Designing a minibinder for a bacterial SecDF P1 head subdomain protein

The target is a bacterial protein containing a SecDF P1 head subdomain, and the sequence used may be just one domain of it. Its binding site spans strands, helices and loops, with a mix of nonpolar, polar and charged side chains.

Target sequence: MRIWPGQFNLYFAPALALALLCGCQTDKNKSAVAALRVHIEVTVPTATSQTVSILRSTPMLATILTEAILTEADIAGARIINAPGGFALQIQFNENAAWILEQYSAANPGKHFAIFGQWGEKLKDGRWLSAPLITRRIADGVLTFTPDASRDEMDNLVLGLNNVAQKIRKGQLKTFR

Starting binder, 65 residues: MSELEKEFLKLAKEFKKEGIKKAPSKNAKKLDGILIIDDEGVTAIVYFFDKEKGKPYALVLEEKN

In silico complex, binder last:
């Protein structure tokens, strides 16, 4: 256990020294944040729904509830995985959020989730990433999708999501309103 | 980017004045969000939905120790 953290620290020392000379790409990585919003499609529009356009090259219209069912606060971890034709994002939700994901996936076969991401300095970049079709109940708290984004953009998203998840694990999370 | 961002700016000014650790004020009651308090400081993420642009929108405010 201690050897692993110590080994990584020693291995990173030369790279951190170089980054510090350049004014802190490593500091930005440690401080990076990201946001993720999962919305649910509805069939009948309501006062709390909105029609949005998702996927830049082959747009689809989806009417979604404007309140997200899951956010970055619900994420235990994120990673990029290999997938046919490129890569996918894999989002692991925490135990409480996994139950929420299960309820919505079980209740909404044939509808889409709608997934919005924000990344970059002060969350300046963002877009609708995916509208995956709900084909079955999701019981393991894992949401996997091909994002409408470049690998570099998703590296930033994943870094920020994992940083937020780590901050929550090490600290205290409060909600307001 | 109008009324909700104005509410966010009021929240940000209040947090700078009083510190983010304190309970949100009356202005924060109109906003949804989270506070993450750790050994490096406080991170606030505030949630909106921009109906004109058809997208959710989050803003971040940080206070370092």
């Amino acid at each position: 256990m201690r050897i692993w953290p110590g080994q990584f620290n020693l291995y990173f020392a030369p790279a951190l020294a170089l980054a510090l000379l350049c004014g802190c790409q490593t500091d930005k990585n440690k401080s990076a944040v990201a946001a993720l919003r999962v919305h649910i499609e509805v069939t009948v529009p309501t006062a709390t729904s909105q029609t949005v356009s998702i996927l830049r090259s082959t747009p689809m219209l989806a009417t979604i509830l404007t309140e997200a069912i899951l956010t970055e606060a619900d994420i235990a971890g994120a990673r990029i995985i290999n997938a046919p034709g490129g890569f996918a994002l894999q989002i692991q939700f925490n135990e409480n959020a996994a139950w929420i994901l299960e309820q919505y996936s079980a209740a909404n076969p044939g509808k889409h989730f709608a997934i919005f991401g924000q990344w970059g300095e002060k969350l300046k970049d963002g877009r609708w990433l995916s509208a995956p079709l709900i084909t079955r109940r999701i019981a393991d708290g894992v949401l996997t999708f091909t994002p409408d984004a470049s690998r570099d953009e998703m590296d930033n998203l994943v870094l920020g999501l994992n940083n937020v998840a780590q901050k929550i694990r090490k600290g205290q999370l409060k909600t307001f309103r | 980017m109008s009324e909700l961002e104005k509410e966010f700016l009021k929240l940000a000014k209040e947090f700078k004045k009083e510190g983010i650790k304190k309970a949100p004020s009356k202005n924060a009651k109109k906003l949804d969000g989270i506070l993450i308090i750790d050994d490096e400081g406080v991170t606030a993420i505030v949630y909106f939905f921009d109906k004109e642009k058809g997208k959710p929108y989050a803003l971040v405010l940080e206070e370092k120790n």

All structures, and every rise or fall in binding, come from computation and have not been checked by experiment.

At the start, the binder's first strand pairs with the target backbone at Gln172, Lys174 and Phe176, and an acidic binder loop meets target Lys167. The second strand lies against target Arg37 and Glu72, and the third reaches target Phe116, Gln118 and Trp128. Each mutant changes only the binder and is compared with the baseline, the best design so far.

What happens with glutamate in place of Lys29 and valine in place of Leu35, both in the first strand?

Result: Predicted affinity is about the same, and the baseline stays. Position 29 gives up only a faint contact with target Arg177. Valine, like leucine, rests against target Phe176 and keeps the backbone hydrogen bond to target Lys174, a bond that needs no particular side chain.

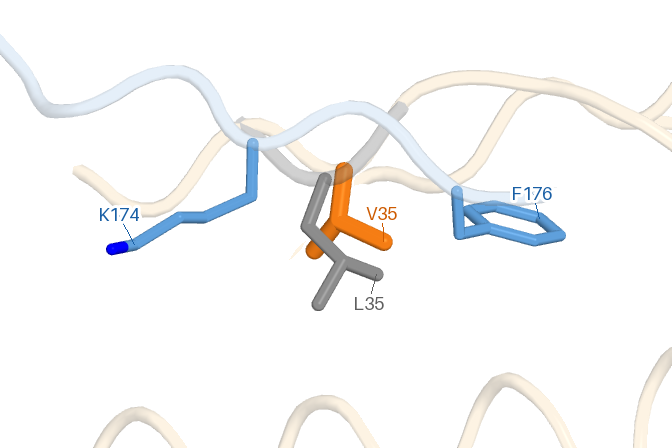
Valine in place of Leu35 near target Lys174 and Phe176, with the old side chain gray, the new one orange and target residues blue. Only one of the repeated predictions is pictured each time, with dashes for its possible hydrogen bonds; the text counts only contacts that most of the models share.

How does the third strand take arginine in place of Lys55 and valine in place of Ala58?

Result: Predicted binding is much weaker. Arginine stays against target Phe116 and adds a hydrogen bond to Gln118, while valine adds packing against target Ala35, Gln118 and Leu123. Elsewhere, contacts rearrange, and binder Tyr47 loses its hydrogen bond to target Glu72. The added bulk may disturb the wider fit, but this pair cannot show which change is responsible.

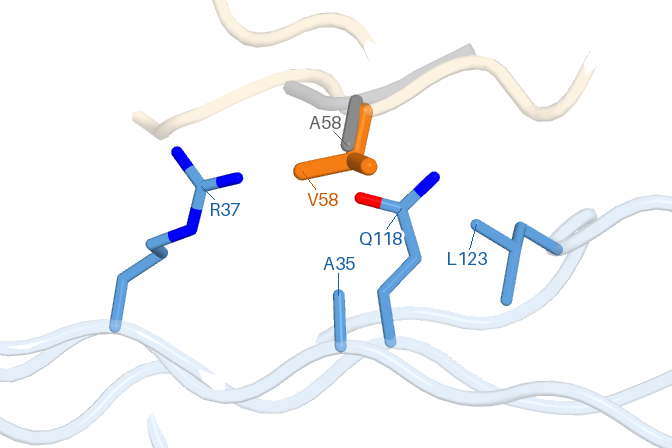
Valine in place of Ala58, with target Ala35, Arg37, Gln118 and Leu123.

What does isoleucine in place of Pro56 do in the third strand?

Result: Predicted affinity is far lower. Proline nestles against target Arg37, Phe116 and Trp128, whereas the mutant cannot be placed reliably. Isoleucine branches right beside the backbone, a shape that may fit poorly here.

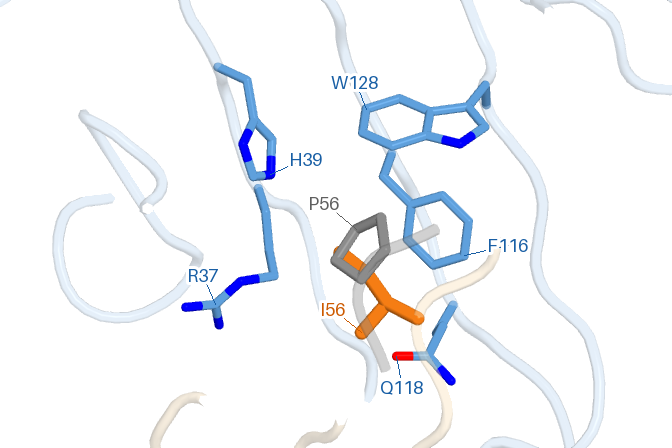
Isoleucine in place of Pro56, with target Arg37, His39, Phe116, Gln118 and Trp128.

What follows from tryptophan in place of Ala28, in the first strand?

Result: Predicted binding hardly moves, so the change is not kept. Both side chains touch target Phe176, and binder Leu31 now joins them, but the larger ring brings no evident benefit.

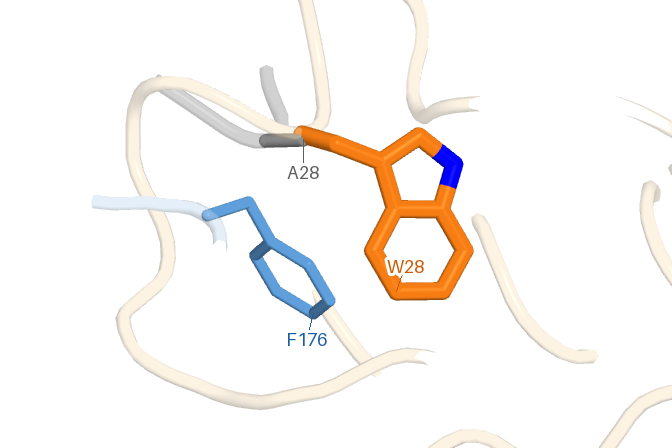
Tryptophan in place of Ala28, beside target Phe176.

How does valine in place of Ala58 fare alone?

Result: The mutant has much weaker predicted binding. Alanine makes a backbone hydrogen bond to target Gln118, while with valine no dependable bound arrangement emerges. This change is enough to do harm by itself, perhaps because the strand needs a small side chain to sit properly.

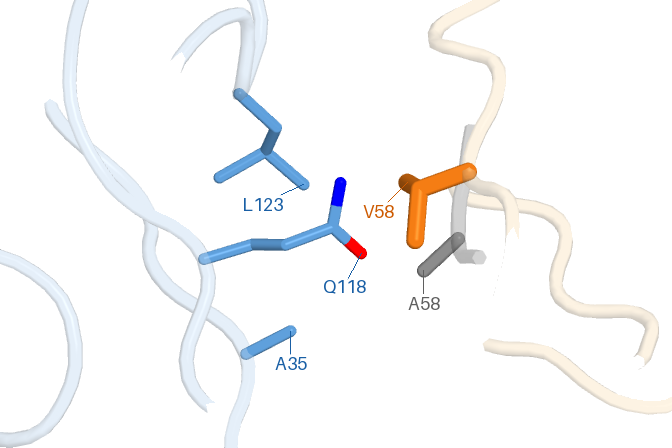
Valine in place of Ala58, near target Ala35, Gln118 and Leu123.

What about valine in place of Ile36 and isoleucine in place of Val46, in the first and second strands?

Result: Predicted affinity is lower. Position 36 still meets target Lys167 and Ile168, and position 46 loses a marginal contact with target Phe176. The shorter valine may cover its patch less well, though the contacts offer no clear explanation.

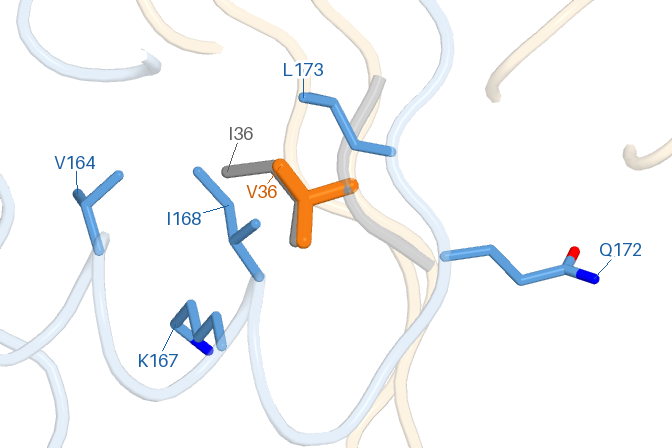
Valine in place of Ile36, with target Val164, Lys167, Ile168, Gln172 and Leu173.

What is the effect of glutamate in place of Asp38, in the acidic loop, with threonine in place of Pro56?

Result: Binding is predicted to be much weaker. The baseline has a salt bridge from Asp38 to target Lys167 and proline against the target's aromatic rings, but the mutant's placement is too uncertain to compare. Threonine branches as isoleucine does and may share its difficulty, although either change could contribute.

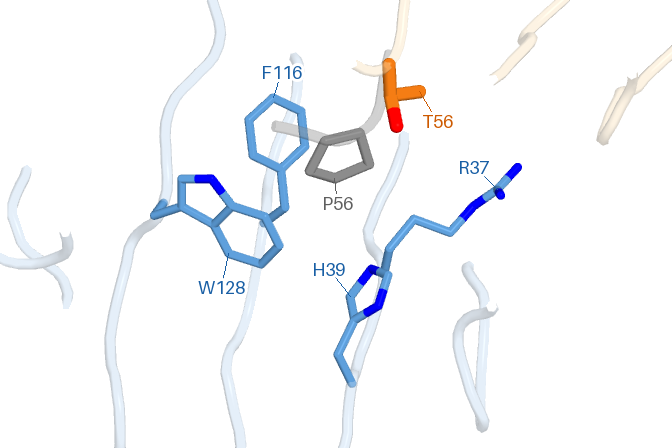
Threonine in place of Pro56, with target Arg37, His39, Phe116 and Trp128.

What comes of valine in place of Lys30 and lysine in place of Gly54, in the first and third strands?

Result: Predicted affinity is higher, and both changes enter the baseline. Position 30 loses only a glancing contact with target Arg177. The new lysine keeps glycine's backbone hydrogen bond to target Trp128, and its long side chain reaches target Gln50. In the binder's helix, Phe8, Ala12 and Lys16 now engage target Lys174, Phe176 and Arg177, while binder Pro24 and Ile37 lose packing there. The new contacts may explain the gain, but neither change can be credited alone.

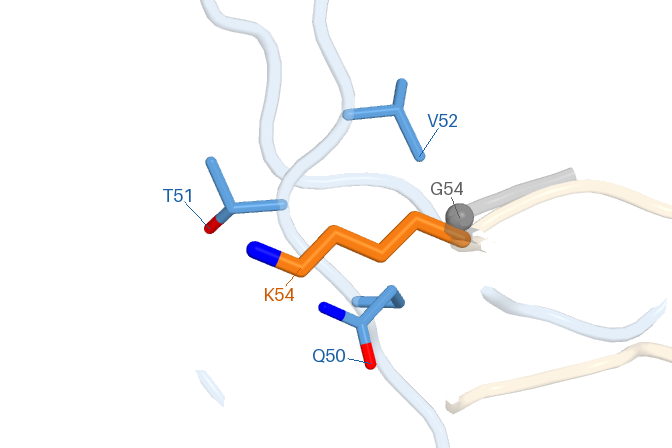
Lysine in place of Gly54, near target Gln50, Thr51 and Val52.

How does the binder respond to serine in place of Phe48, in the second strand, and glutamate in place of Pro56?

Result: Predicted binding is far weaker. Serine loses a slight contact with target Arg37. Glutamate forms a salt bridge with that arginine and a hydrogen bond to target His39, but lacks proline's packing against target Trp128. Polar bonds may be a poor substitute for nonpolar contact here, though removing phenylalanine could also unsettle the binder.

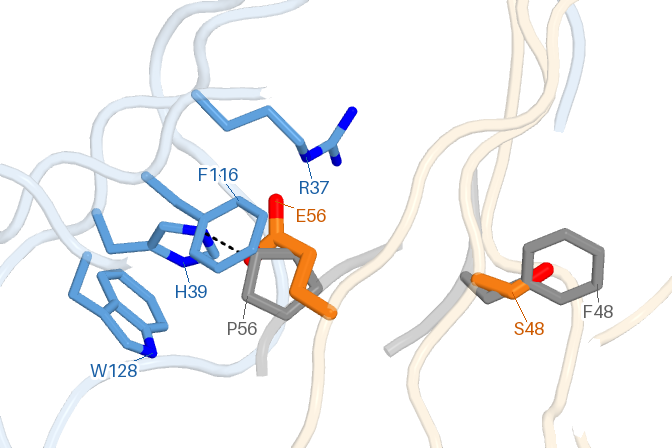
Glutamate in place of Pro56 and serine in place of Phe48, with target Arg37, His39, Phe116 and Trp128.

What happens with tryptophan in place of Asp32, in the first strand, and valine in place of Pro56?

Result: Predicted affinity is much lower. Tryptophan touches target Thr71 and Arg177 but cannot make aspartate's salt bridge to target Arg37. Valine meets that arginine instead of target Phe116 and Trp128, and the binder shifts on the target. Either loss could matter.

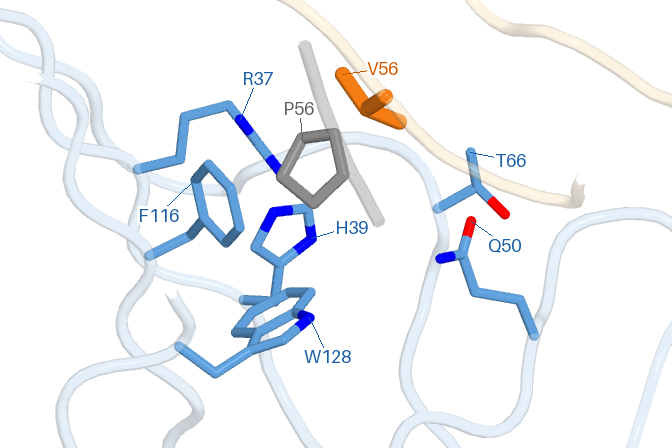
Valine in place of Pro56, with target residues including Arg37, Phe116 and Trp128.

What do arginine in place of Glu5, in the helix, and isoleucine in place of Lys55 do together?

Result: The pair gives weaker predicted binding. Position 5 loses a faint contact with target Lys174, and position 55 stays against target Phe116. Target His39 trades binder Phe49 for Pro56. These small differences leave the decline unexplained.

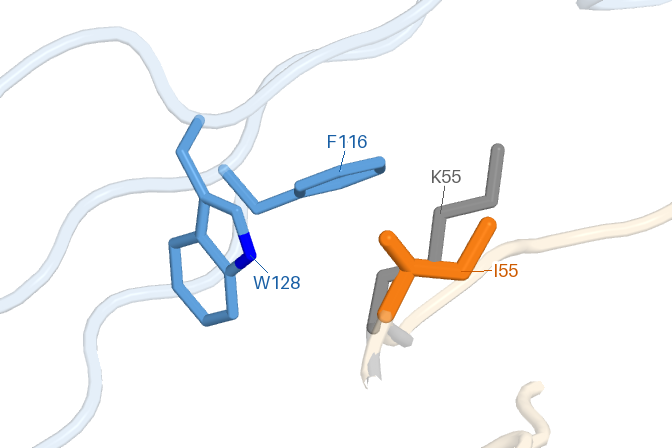
Isoleucine in place of Lys55, near target Phe116 and Trp128.

How does isoleucine in place of Leu4 fare in the helix?

Result: Predicted affinity is essentially unchanged, and leucine stays. Both side chains merely graze target Gln172, so their shape probably matters little.

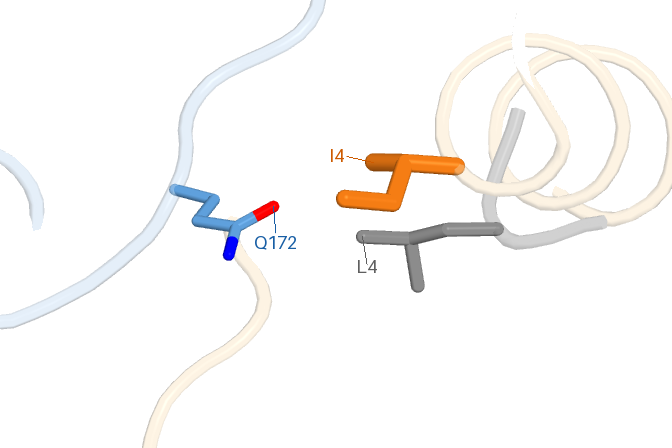
Isoleucine in place of Leu4, beside target Gln172.

What about glutamate in place of Tyr47 and tryptophan in place of Tyr57, in the second and third strands?

Result: Predicted binding is comparable, and neither change is kept. Glutamate gives up tyrosine's packing and hydrogen bond with target Glu72 but forms a salt bridge with target Arg37. Where Tyr57 only brushes target Gln118, the larger tryptophan lies against target Phe116, Gln118, Lys124 and Gly126. Gains and losses may cancel.

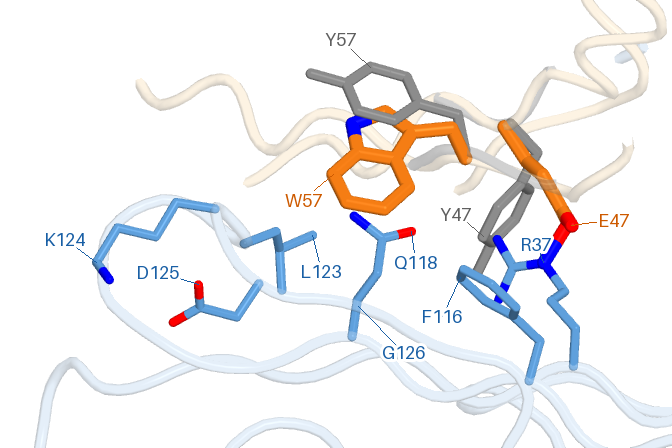
Glutamate in place of Tyr47 and tryptophan in place of Tyr57, with target residues including Arg37, Phe116, Gln118 and Lys124.

What does glutamate in place of Leu4 do?

Result: The baseline stands, as predicted affinity is about level. Glutamate turns a slight contact with target Gln172 into a hydrogen bond, while binder Asp32 loses its salt bridge to target Arg37, possibly offsetting it.

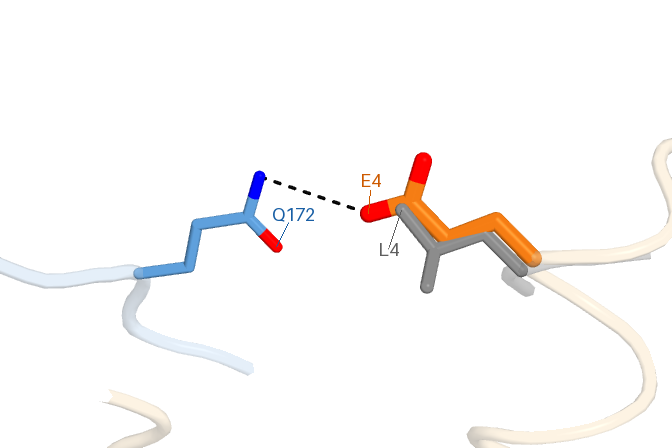
Glutamate in place of Leu4, beside target Gln172.

What is the effect of leucine in place of Pro56?

Result: Predicted binding is stronger, and leucine joins the baseline. It keeps proline's contacts with target Phe116 and Trp128 and also reaches Arg37. Binder Leu31, Ile34 and Val46 gain packing, while binder Phe49 leaves target His39, Ile64 and Thr66. Leucine is nonpolar and branches farther from the backbone than isoleucine, valine or threonine, which may let it fit where they and charged glutamate seem not to. Of those four, however, only isoleucine is tested alone, and on an earlier baseline.

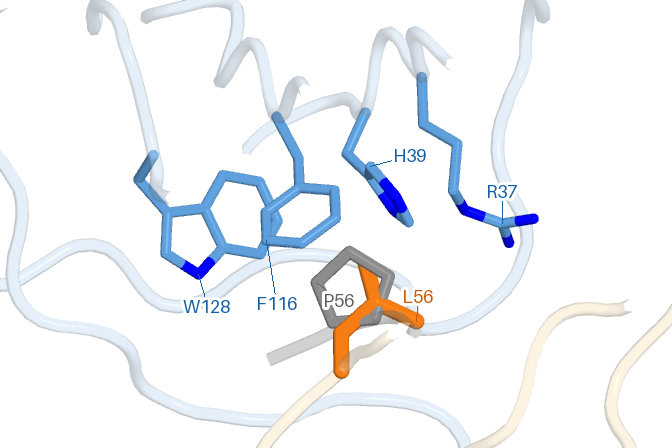
Leucine in place of Pro56, with target Arg37, His39, Phe116 and Trp128.

How does the helix take lysine in place of Ala12?

Result: Affinity is predicted to be lower. Alanine sits against target Phe176, whereas lysine finds no lasting partner. Binder Phe8 also loses target Lys174, and binder Lys16 loses target Phe176 and Arg177. A long, positive side chain may push the helix away from this already positive stretch.

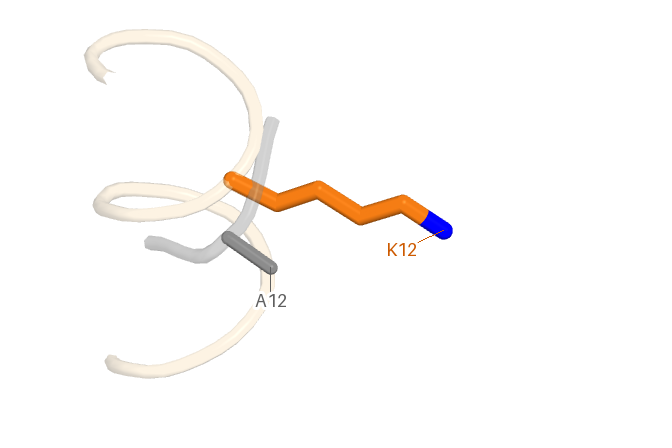
Lysine in place of Ala12, with the old binder laid onto the new pose and no target residue close enough to draw.

What follows from methionine in place of Ile37, in the first strand, and glutamate in place of Asp38?

Result: Predicted binding is much weaker. Position 37 loses its backbone hydrogen bond to target Gln172 and now only skims it and Gly171. Glutamate keeps the salt bridge to target Lys167, but binder Glu40 loses its own. The strand end and loop may need a precise geometry, though the two changes cannot be separated.

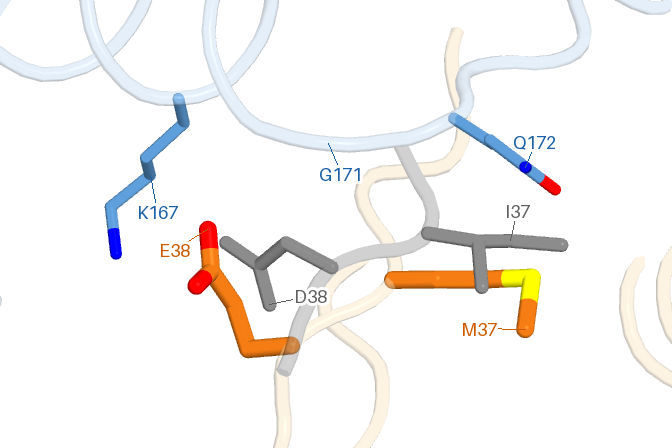
Glutamate in place of Asp38 and methionine in place of Ile37, with target Lys167, Gly171 and Gln172.

The best design carries valine in place of Lys30, lysine in place of Gly54 and leucine in place of Pro56. Its predicted affinity is far higher than that of the starting binder, and its interface is modelled with confidence.

Final sequence: MSELEKEFLKLAKEFKKEGIKKAPSKNAKVLDGILIIDDEGVTAIVYFFDKEKKKLYALVLEEKN

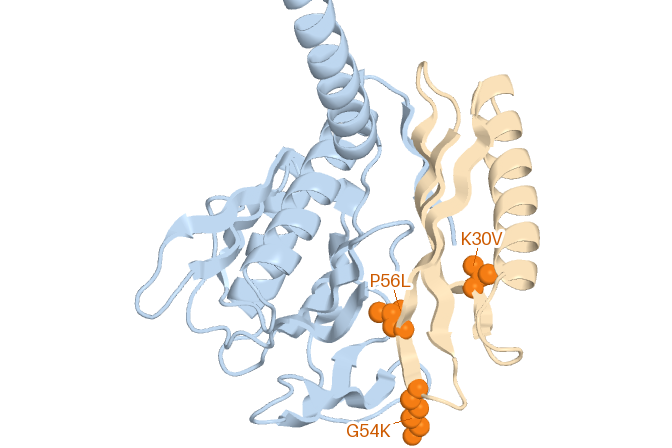
The final complex, with the target pale blue, the binder pale orange and side chains that differ from the start as orange spheres.

For this target, the predictions favor a binder strand whose positions 33, 35 and 37 pair with the backbone of target Phe176, Lys174 and Gln172, with nonpolar side chains at 34 to 37. Binder Asp38 and Glu40 supply negative charge for target Lys167, as Asp32 does for target Arg37. Binder Ile36, Ile37 and Asp38 are best retained, although the evidence comes from paired changes.

Against target Arg37, Phe116 and Trp128, the predictions favor leucine at binder position 56, followed by proline. They also favor small alanines at 58, beside target Gln118, and at 12, against target Phe176. Binder Val30 and Lys54 help as a pair, though neither has a steady target contact in the final model, and positions 4 and 28 tolerate variety. The choices to avoid are valine at 58, lysine at 12 and isoleucine at 56, and probably also threonine, valine or glutamate at 56. Extra contacts alone do not ensure stronger predicted binding; they seem to help only when the rest of the interface stays well seated.